Client: The target is a histidine phosphatase family protein from Nitriliruptoria, possibly a single domain of it. I have its sequence and that of a starting antibody Fv, VH and VL.
Target: MPLLLLRHVHAGDRRSWDGDDRRRPASERGRRQAVGIVEQYADLPVRRILTSPYTRCVESVEPLAAARGVEVERDDALAEGVPLDVVHRLFAQAGPDAVLCSHGDVIGMVVRDLHDRGVDVGGPDGLRWAKGSTWLLAGADPRRPASVRYLPPPQRP
Starting antibody: VH: QVQLQQSGPELVRPGVSVKISCKGSGYTFTEYHMHWVKQSHAKSLEWIGVFIIAADITNYNQKFKGRATMTVDKSSSTAYMELARLTSEDSAIYYCARAEFLDDINVVMDYWGQGTSVTVSS VL: DIVLTQSPASLAVSLGQRATISCRASESLDIDDIILLNWFQQKPGQPPKLLISAASDLESGVPARFIGSGSGTDFSLNIHPVEEDDTAMYFCQQYFLGRFTFGGGTKLEIK

Here is the predicted structure of the unmutated complex.
Amino acid sequence: MPLLLLRHVHAGDRRSWDGDDRRRPASERGRRQAVGIVEQYADLPVRRILTSPYTRCVESVEPLAAARGVEVERDDALAEGVPLDVVHRLFAQAGPDAVLCSHGDVIGMVVRDLHDRGVDVGGPDGLRWAKGSTWLLAGADPRRPASVRYLPPPQRP
Amino acid sequence: QVQLQQSGPELVRPGVSVKISCKGSGYTFTEYHMHWVKQSHAKSLEWIGVFIIAADITNYNQKFKGRATMTVDKSSSTAYMELARLTSEDSAIYYCARAEFLDDINVVMDYWGQGTSVTVSS
Amino acid sequence: DIVLTQSPASLAVSLGQRATISCRASESLDIDDIILLNWFQQKPGQPPKLLISAASDLESGVPARFIGSGSGTDFSLNIHPVEEDDTAMYFCQQYFLGRFTFGGGTKLEIK
Repeated sequence: MPLLLLRHVHAGDRRSWDGDDRRRPASERGRRQAVGIVEQYADLPVRRILTSPYTRCVESVEPLAAARGVEVERDDALAEGVPLDVVHRLFAQAGPDAVLCSHGDVIGMVVRDLHDRGVDVGGPDGLRWAKGSTWLLAGADPRRPASVRYLPPPQRP
Repeated sequence: QVQLQQSGPELVRPGVSVKISCKGSGYTFTEYHMHWVKQSHAKSLEWIGVFIIAADITNYNQKFKGRATMTVDKSSSTAYMELARLTSEDSAIYYCARAEFLDDINVVMDYWGQGTSVTVSS
Repeated sequence: DIVLTQSPASLAVSLGQRATISCRASESLDIDDIILLNWFQQKPGQPPKLLISAASDLESGVPARFIGSGSGTDFSLNIHPVEEDDTAMYFCQQYFLGRFTFGGGTKLEIK
């Protein structure tokens, strides 16, 4: 039943990347995190994987997709800067047991909206969304989840 | 050289629309987002919205939703903002501003157009 | 929406002295080890120009005498030493999860 909101893995420094930021890849650490996500999700249902089309987001879910035999679906509704109503519409379309990989602003916007509407996200210190972290939204309607849980980034050197 | 060149001043009557253009040059237009900002005669700055060019998605300040329409023409690297049903309170300078995300969460508006003066008079 | 309150509204400073401009946010701008506050300078007849991002990160070409500091809800821009060219309006600006707001501005004049 859950929806999993994944922020892309570590991807190095934007200011050190020469070229189109949409093509900036996961770093070596980020690629290890992506493998760690496979293990972290081992006991979670994964029916669909949707991702921002940015290279770092796609690369965050490729190991999971391969391990679970699920296609990686690119969706512009998960890109940087998209408004909450666009994201909520995608929640309805994604259905149960979906992984949605996106950016810090989108993940943060969703979590802050839940907090502002009275969902327990872990108090003031619960407003977090580190690279490679996951928010698990439990319940029938991810816009009004029964509970939420934060999965910190996989700890892999 | 990054440049944002806006269309010239507008003098219009109440109740009509105005459409302002902003042409980007010196960079790859689709790699950045385009913002629109209003500056009233009191010097205050007000965010109108952003066009996420690569995704063709808009996000509007609620105050302007329904009156402001942002569009882009990727082939000419030009952004447009149309403001409808003008009143004297819309008399202002309107700016386009290029922006990018730093680290997915920190947005910087690093280059601005020269501004377009809109005067609404009866 | 997050409200940014600047003080003072106007400031007159002697050449070579220090100018201090404050910006207070209605809620913390510290997120995930990033501070989501920027500073702009607007000289007469010109568009705003980005000076400082992330509260303290100086933009390319901006003199080191501009110093941004603060965290949480309390931020300041210090200019030391003040030069003639610093006559301008100064704005703090935040982006927080799809919400852009600007402070009311501070006018700096040289005595």
What is this protein, and what does the antibody's site look like?

Consultant: Enzymes of this family use a histidine to remove phosphate groups from their substrates. The modelled site is strongly charged. Arginines R7, R14, R15, R22, R56 and R112 are spread across it, with acids D20, D76, E80 and D105 among them. Greasier ground lies at V82, P83 and V86, and again at M109 and W129. Every effect on binding discussed here comes from a structure prediction model scoring the interface, not from measurement, so whether any of these antibodies really binds is unknown. Residues I name without VH or VL belong to the target, and antibody numbering simply runs along each chain.

Client: The starting antibody is our first template. What does the mutant with VH I52L and VH F101L do?

Consultant: It scores far below the template, which stays as it is. I52, in CDR-H2, lies against G81 and V82, and L52 keeps both contacts. F101, in CDR-H3, covers E80, G81 and D105, while L101 keeps only E80. Leucine lacks the flat aromatic ring, which may matter here, but the mutations arrive together and can't be separated.

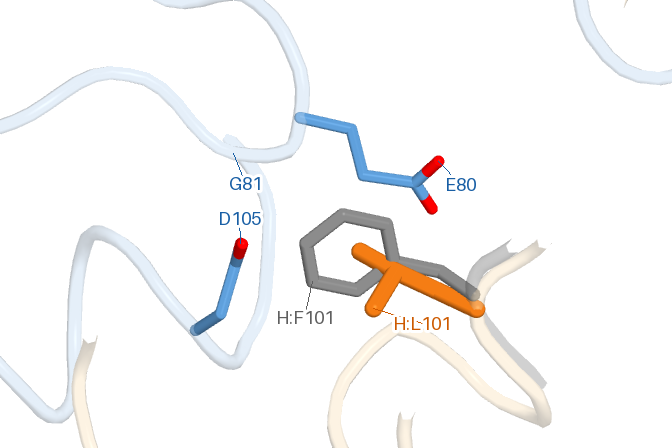
VH F101L beside target residues E80, G81 and D105, with the old side chain in gray, the new one in orange and the target in blue. These views use one predicted model apiece and draw its polar contacts as dashes; the description keeps to bonds found in a majority of the models.

Client: Next, VL I31R with VL L97Q?

Consultant: Far below the template again, so nothing carries over. In CDR-L1, I31 rests on W129. In CDR-L3, L97 nestles among G108, M109, R112 and W129. The model can't place either new side chain dependably. Both mutations swap a greasy side chain for a polar one, and R31 also adds positive charge to a site that already holds R112. That probably suits this patch badly, though the pair doesn't show which change costs more.

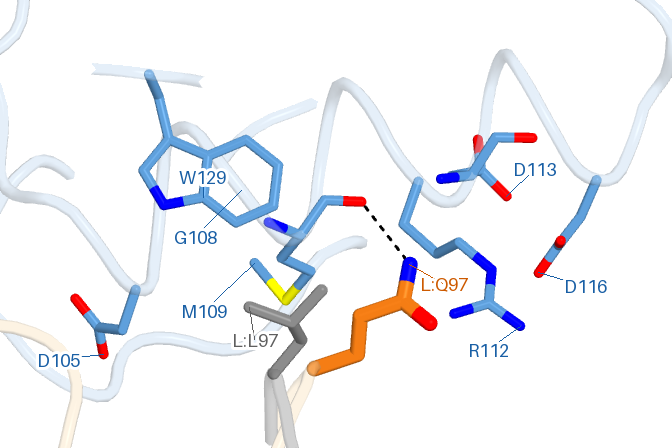
VL L97Q near target residues G108, M109, R112 and W129.

Client: And VH I52Y with VH D104S?

Consultant: This mutant scores far below the template, which is kept. I52 has the G81 and V82 contacts already described. D104, in CDR-H3, is much busier: it forms salt bridges with R7 and R56, hydrogen bonds with H8 and H103, and another from its side chain to the backbone of G104. Its one awkward neighbor is E80, a like charge. Serine has no charge to offer the arginines, a likely part of the loss, but Y52 may contribute too. Neither new residue gets a reliable position.

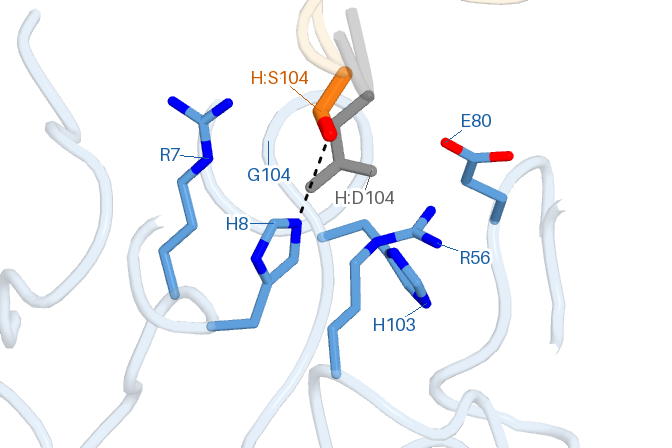
VH D104S near target residues R7, H8, R56, E80, H103 and G104.

Client: What about VH L102N alone?

Consultant: It scores below the template, so L102 stays. This CDR-H3 leucine lies against R15, and N102 hardly meets it. Asparagine is polar and gives up leucine's greasy surface, which probably weakens the predicted packing against the carbon part of the arginine.

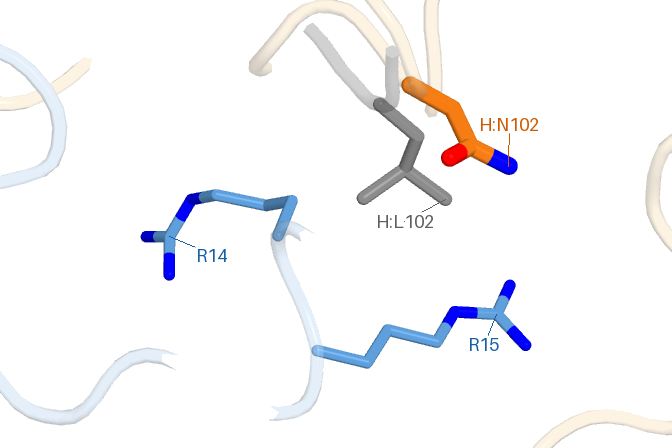
VH L102N beside target residues R14 and R15.

Client: VH I57T together with VH F101L?

Consultant: Far below. The template doesn't change. I57, in CDR-H2, fills a spot between D76, V82 and V86, and F101 covers E80, G81 and D105. The model settles on no dependable position for T57 or L101. Threonine is smaller and more polar than isoleucine, a poor trade beside two valines, but F101L is present as well, so the blame stays shared.

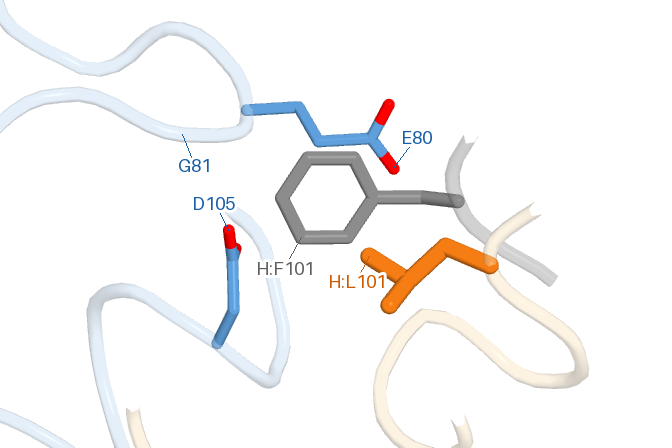
VH F101L, from the mutant that also carries VH I57T, near target residues E80, G81 and D105.

Client: VH D104H, on its own?

Consultant: It falls far below the template, and D104 is retained. Here the aspartate is the only thing altered, so the drop belongs to this position. Histidine can still hydrogen-bond, but it lacks the negative charge that D104 presents to R7 and R56, and that is the likeliest reason. H104 itself has no trustworthy placement.

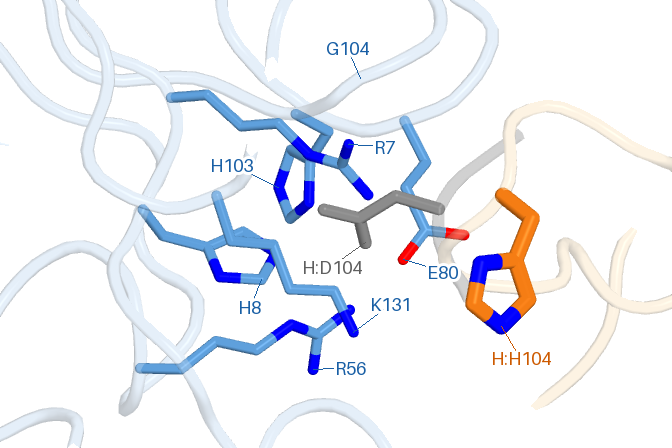
VH D104H, laid onto the earlier design's pose, near target residues R7, H8, R56, E80 and H103.

Client: VH I57V is a very small change. How does it fare?

Consultant: Far below the template, which keeps I57. Valine is just as greasy but one carbon shorter. I57 touches D76, V82 and V86, and the smaller side chain may fill that space less well. So large a fall is more than the contacts alone explain, since V57 isn't placed with confidence.

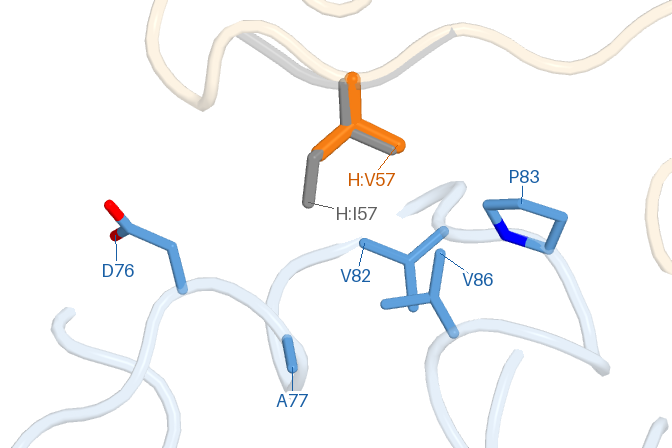
VH I57V near target residues D76, V82 and V86.

Client: In the light chain, VL D32A?

Consultant: That mutant scores far below, and the template stands. D32, in CDR-L1, makes a salt bridge with R7. Alanine has neither charge nor a polar group in its side chain, so it can't replace that interaction, which probably accounts for some of the loss. The model is unsure where A32 goes.

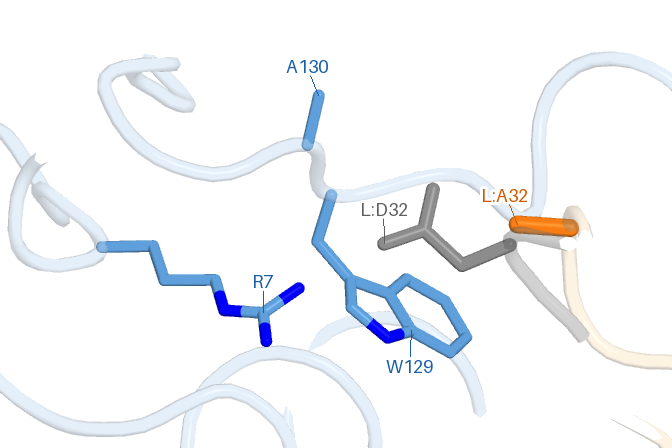
VL D32A near target residues R7, W129 and A130.

Client: And VL D32E at the same position?

Consultant: This one scores above the template and becomes the new template. E32 gives up the salt bridge with R7. Instead its side chain hydrogen-bonds to the backbone of W129 and A130 and lies against both residues. Glutamate keeps the acid but is one carbon longer, which may be what lets it use this neighboring stretch.

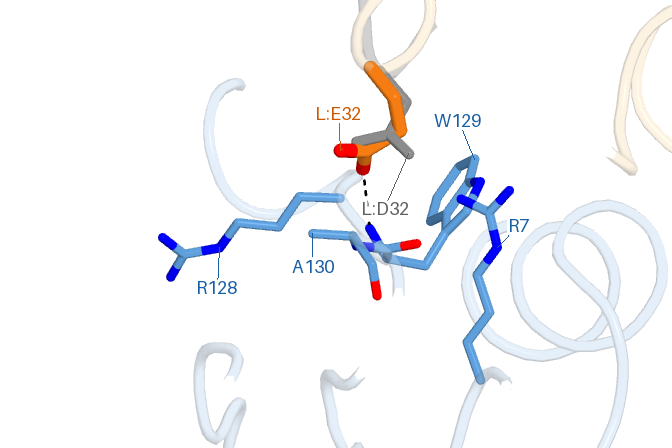
VL D32E near target residues R7, W129 and A130.

Client: With E32 in place, what do VH I57V and VH D104S do together?

Consultant: They score far below the new template, so it stays. I57 contacts D76 and V82 here, while D104 still has its salt bridges to R7 and R56. Neither replacement is placed reliably. The mutant loses both bulk and a negative charge, each a plausible cost, and the pair can't divide the fall between them.

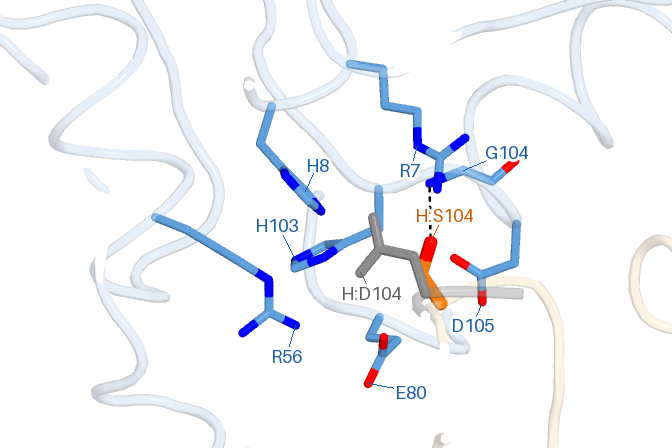
VH D104S, from the mutant that also carries VH I57V, near target residues R7, H8, R56, E80 and H103.

Client: VL E59D?

Consultant: It scores below the template, and E59 remains. This CDR-L2 glutamate forms a salt bridge with R15. D59 has the same charge but no lasting contact with the target, so the shorter side chain probably falls short. VH L102 also loses R15, and VL L97 loses W129.

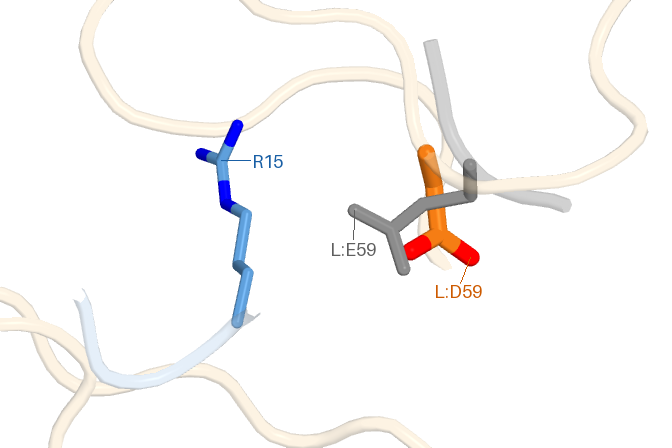
VL E59D beside target residue R15.

Client: VH E100F with VL I31M?

Consultant: The mutant scores above the template, and both mutations carry forward. In CDR-H3, E100 makes a salt bridge with R14, whereas F100 lies against that same arginine. In CDR-L1, M31 stays on W129 as I31 did, although VL L97 loses its own contact there. An aromatic ring can sit well against an arginine, so F100 may help, but nothing here isolates it from M31.

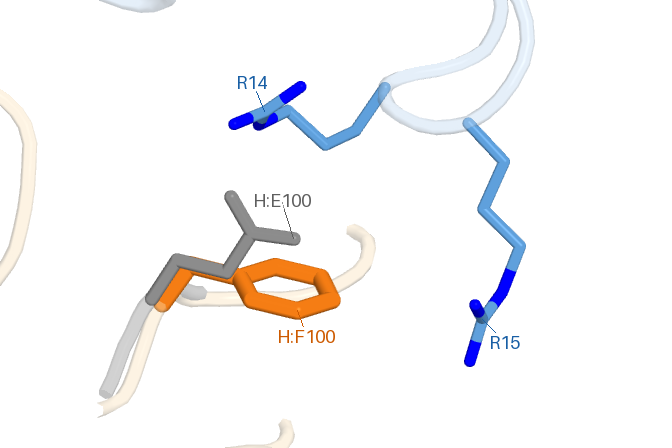
VH E100F near target residues R14 and R15.

Client: On that template, VH A55V?

Consultant: It scores level with the template, which is left unchanged. A55, in CDR-H2, touches D76, and V55 adds A79. A hydrogen bond from VL Y95 to D105 disappears. The slightly larger greasy side chain seems tolerated, without predicted benefit.

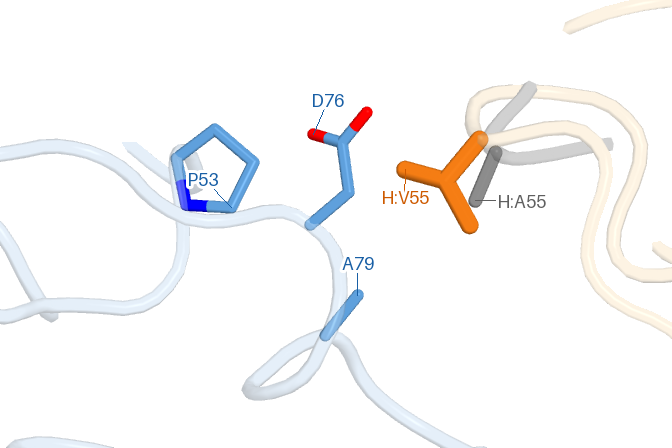
VH A55V near target residues D76 and A79.

Client: VH L102A?

Consultant: Below the template, so leucine stays. L102 now covers both R14 and R15, and A102 keeps no steady contact with the target. Alanine is probably too small to reach them. The VL Y95 bond to D105 is missing here too.

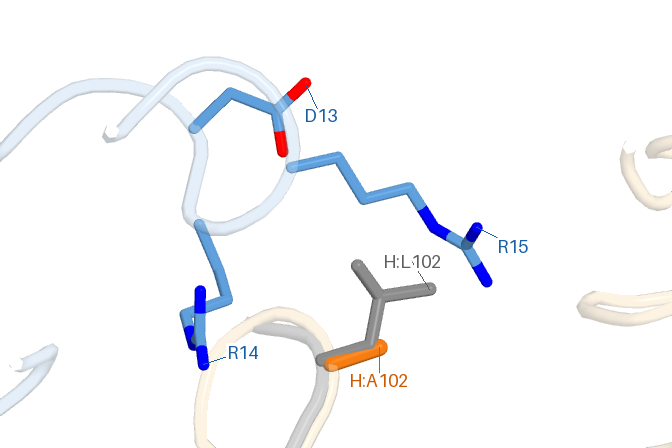
VH L102A near target residues R14 and R15.

Client: VH E31K plus VH F101K?

Consultant: They score far below, and the template is kept. E31, in CDR-H1, sits against D20 despite their like charges, and F101 covers E80, G81 and D105. On charge alone, lysine might look suitable beside those acids, so the contacts don't explain the result. Losing the F101 ring may matter, but the mutations aren't separated and neither lysine is confidently placed.

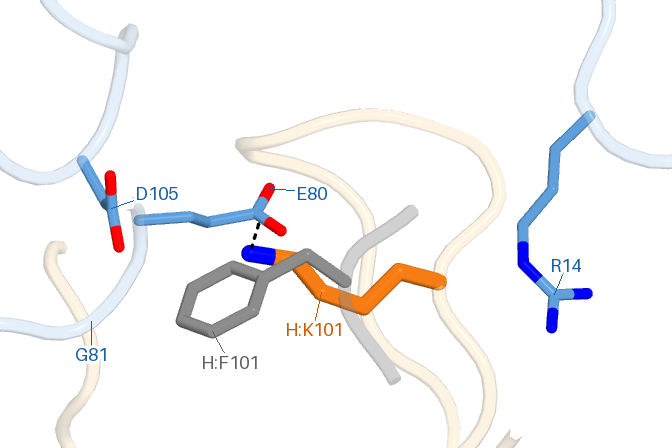
VH F101K near target residues E80, G81 and D105.

Client: VH H33F?

Consultant: This mutant scores above the template and replaces it. H33, in CDR-H1, only grazes Y54 and E80, while F33 settles firmly against E80. Its larger nonpolar ring probably fills the space better. The VL Y95 bond to D105 vanishes here as well, so losing it need not lower the score.

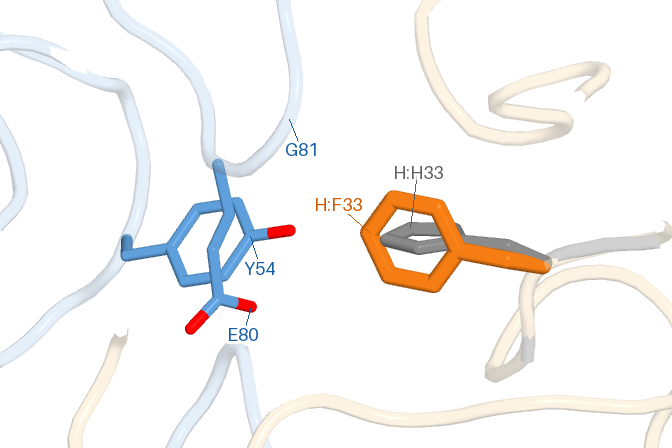
VH H33F near target residues Y54 and E80.

Client: And VH A55V again, now alongside F33?

Consultant: Once more it scores level, and A55 stays. V55 touches D76 and A79 as before. VL E32 gains contact with A130, while VH D104 loses its hydrogen bond to the backbone of G104. The contacts don't show whether these offset each other.

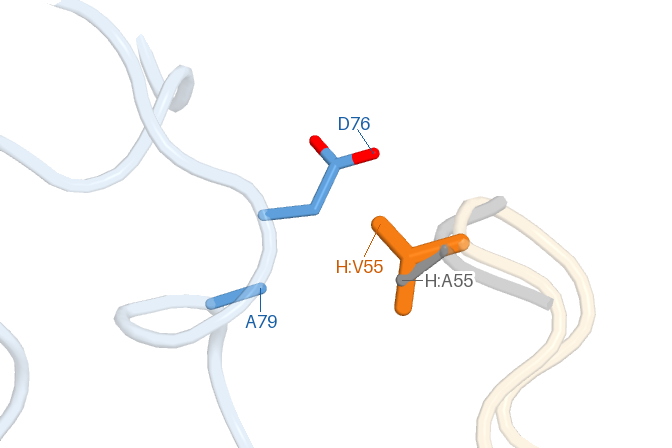
VH A55V, with VH F33 present, near target residues D76 and A79.

Client: Which design is best overall, then?

Consultant: The template carrying VH H33F and E100F with VL I31M and D32E. It is predicted to score far above the starting antibody.
Best design: VH: QVQLQQSGPELVRPGVSVKISCKGSGYTFTEYFMHWVKQSHAKSLEWIGVFIIAADITNYNQKFKGRATMTVDKSSSTAYMELARLTSEDSAIYYCARAFFLDDINVVMDYWGQGTSVTVSS VL: DIVLTQSPASLAVSLGQRATISCRASESLDMEDIILLNWFQQKPGQPPKLLISAASDLESGVPARFIGSGSGTDFSLNIHPVEEDDTAMYFCQQYFLGRFTFGGGTKLEIK

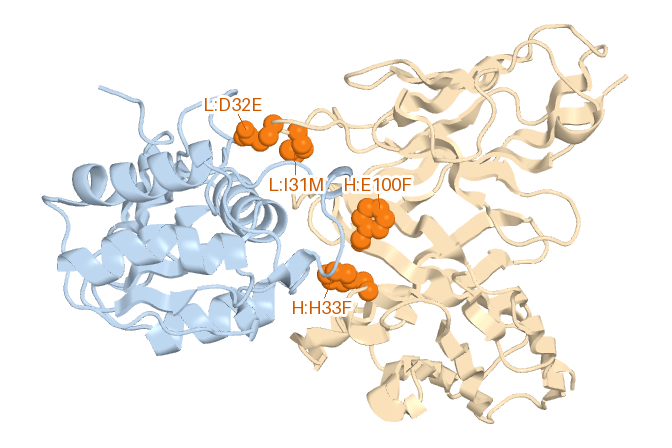
The whole final complex, with the target in pale blue, the antibody in pale orange and the side chains that differ from the start as orange spheres.

Client: What does this target want from a binder?

Consultant: The predictions favor an acid at VH 104, facing R7 and R56: histidine alone fails badly there, and serine does so only in pairs. They favor acids in the light chain too, with length mattering. Glutamate beats aspartate at VL 32, by W129 and A130, and at VL 59, by R15, while alanine at VL 32 is costly.

Greasy side chains must fit closely. VH 57 wants isoleucine beside D76 and V82, as even valine scores far lower. VH 102 wants leucine against R14 and R15, not asparagine or alanine. VH 33 favors phenylalanine against E80, and VH 55 accepts alanine or valine equally.

Other lessons stay tentative because the mutations came in pairs. Phenylalanine at VH 101 looks worth keeping over leucine or lysine, as does isoleucine at VH 52. Phenylalanine at VH 100 and methionine at VL 31 improve the score together. Polar replacements at VL 31 and VL 97, near W129 and R112, look best avoided. Above all, the predictions warn against removing the acids that face the arginines, or trimming side chains that fill the greasy spots.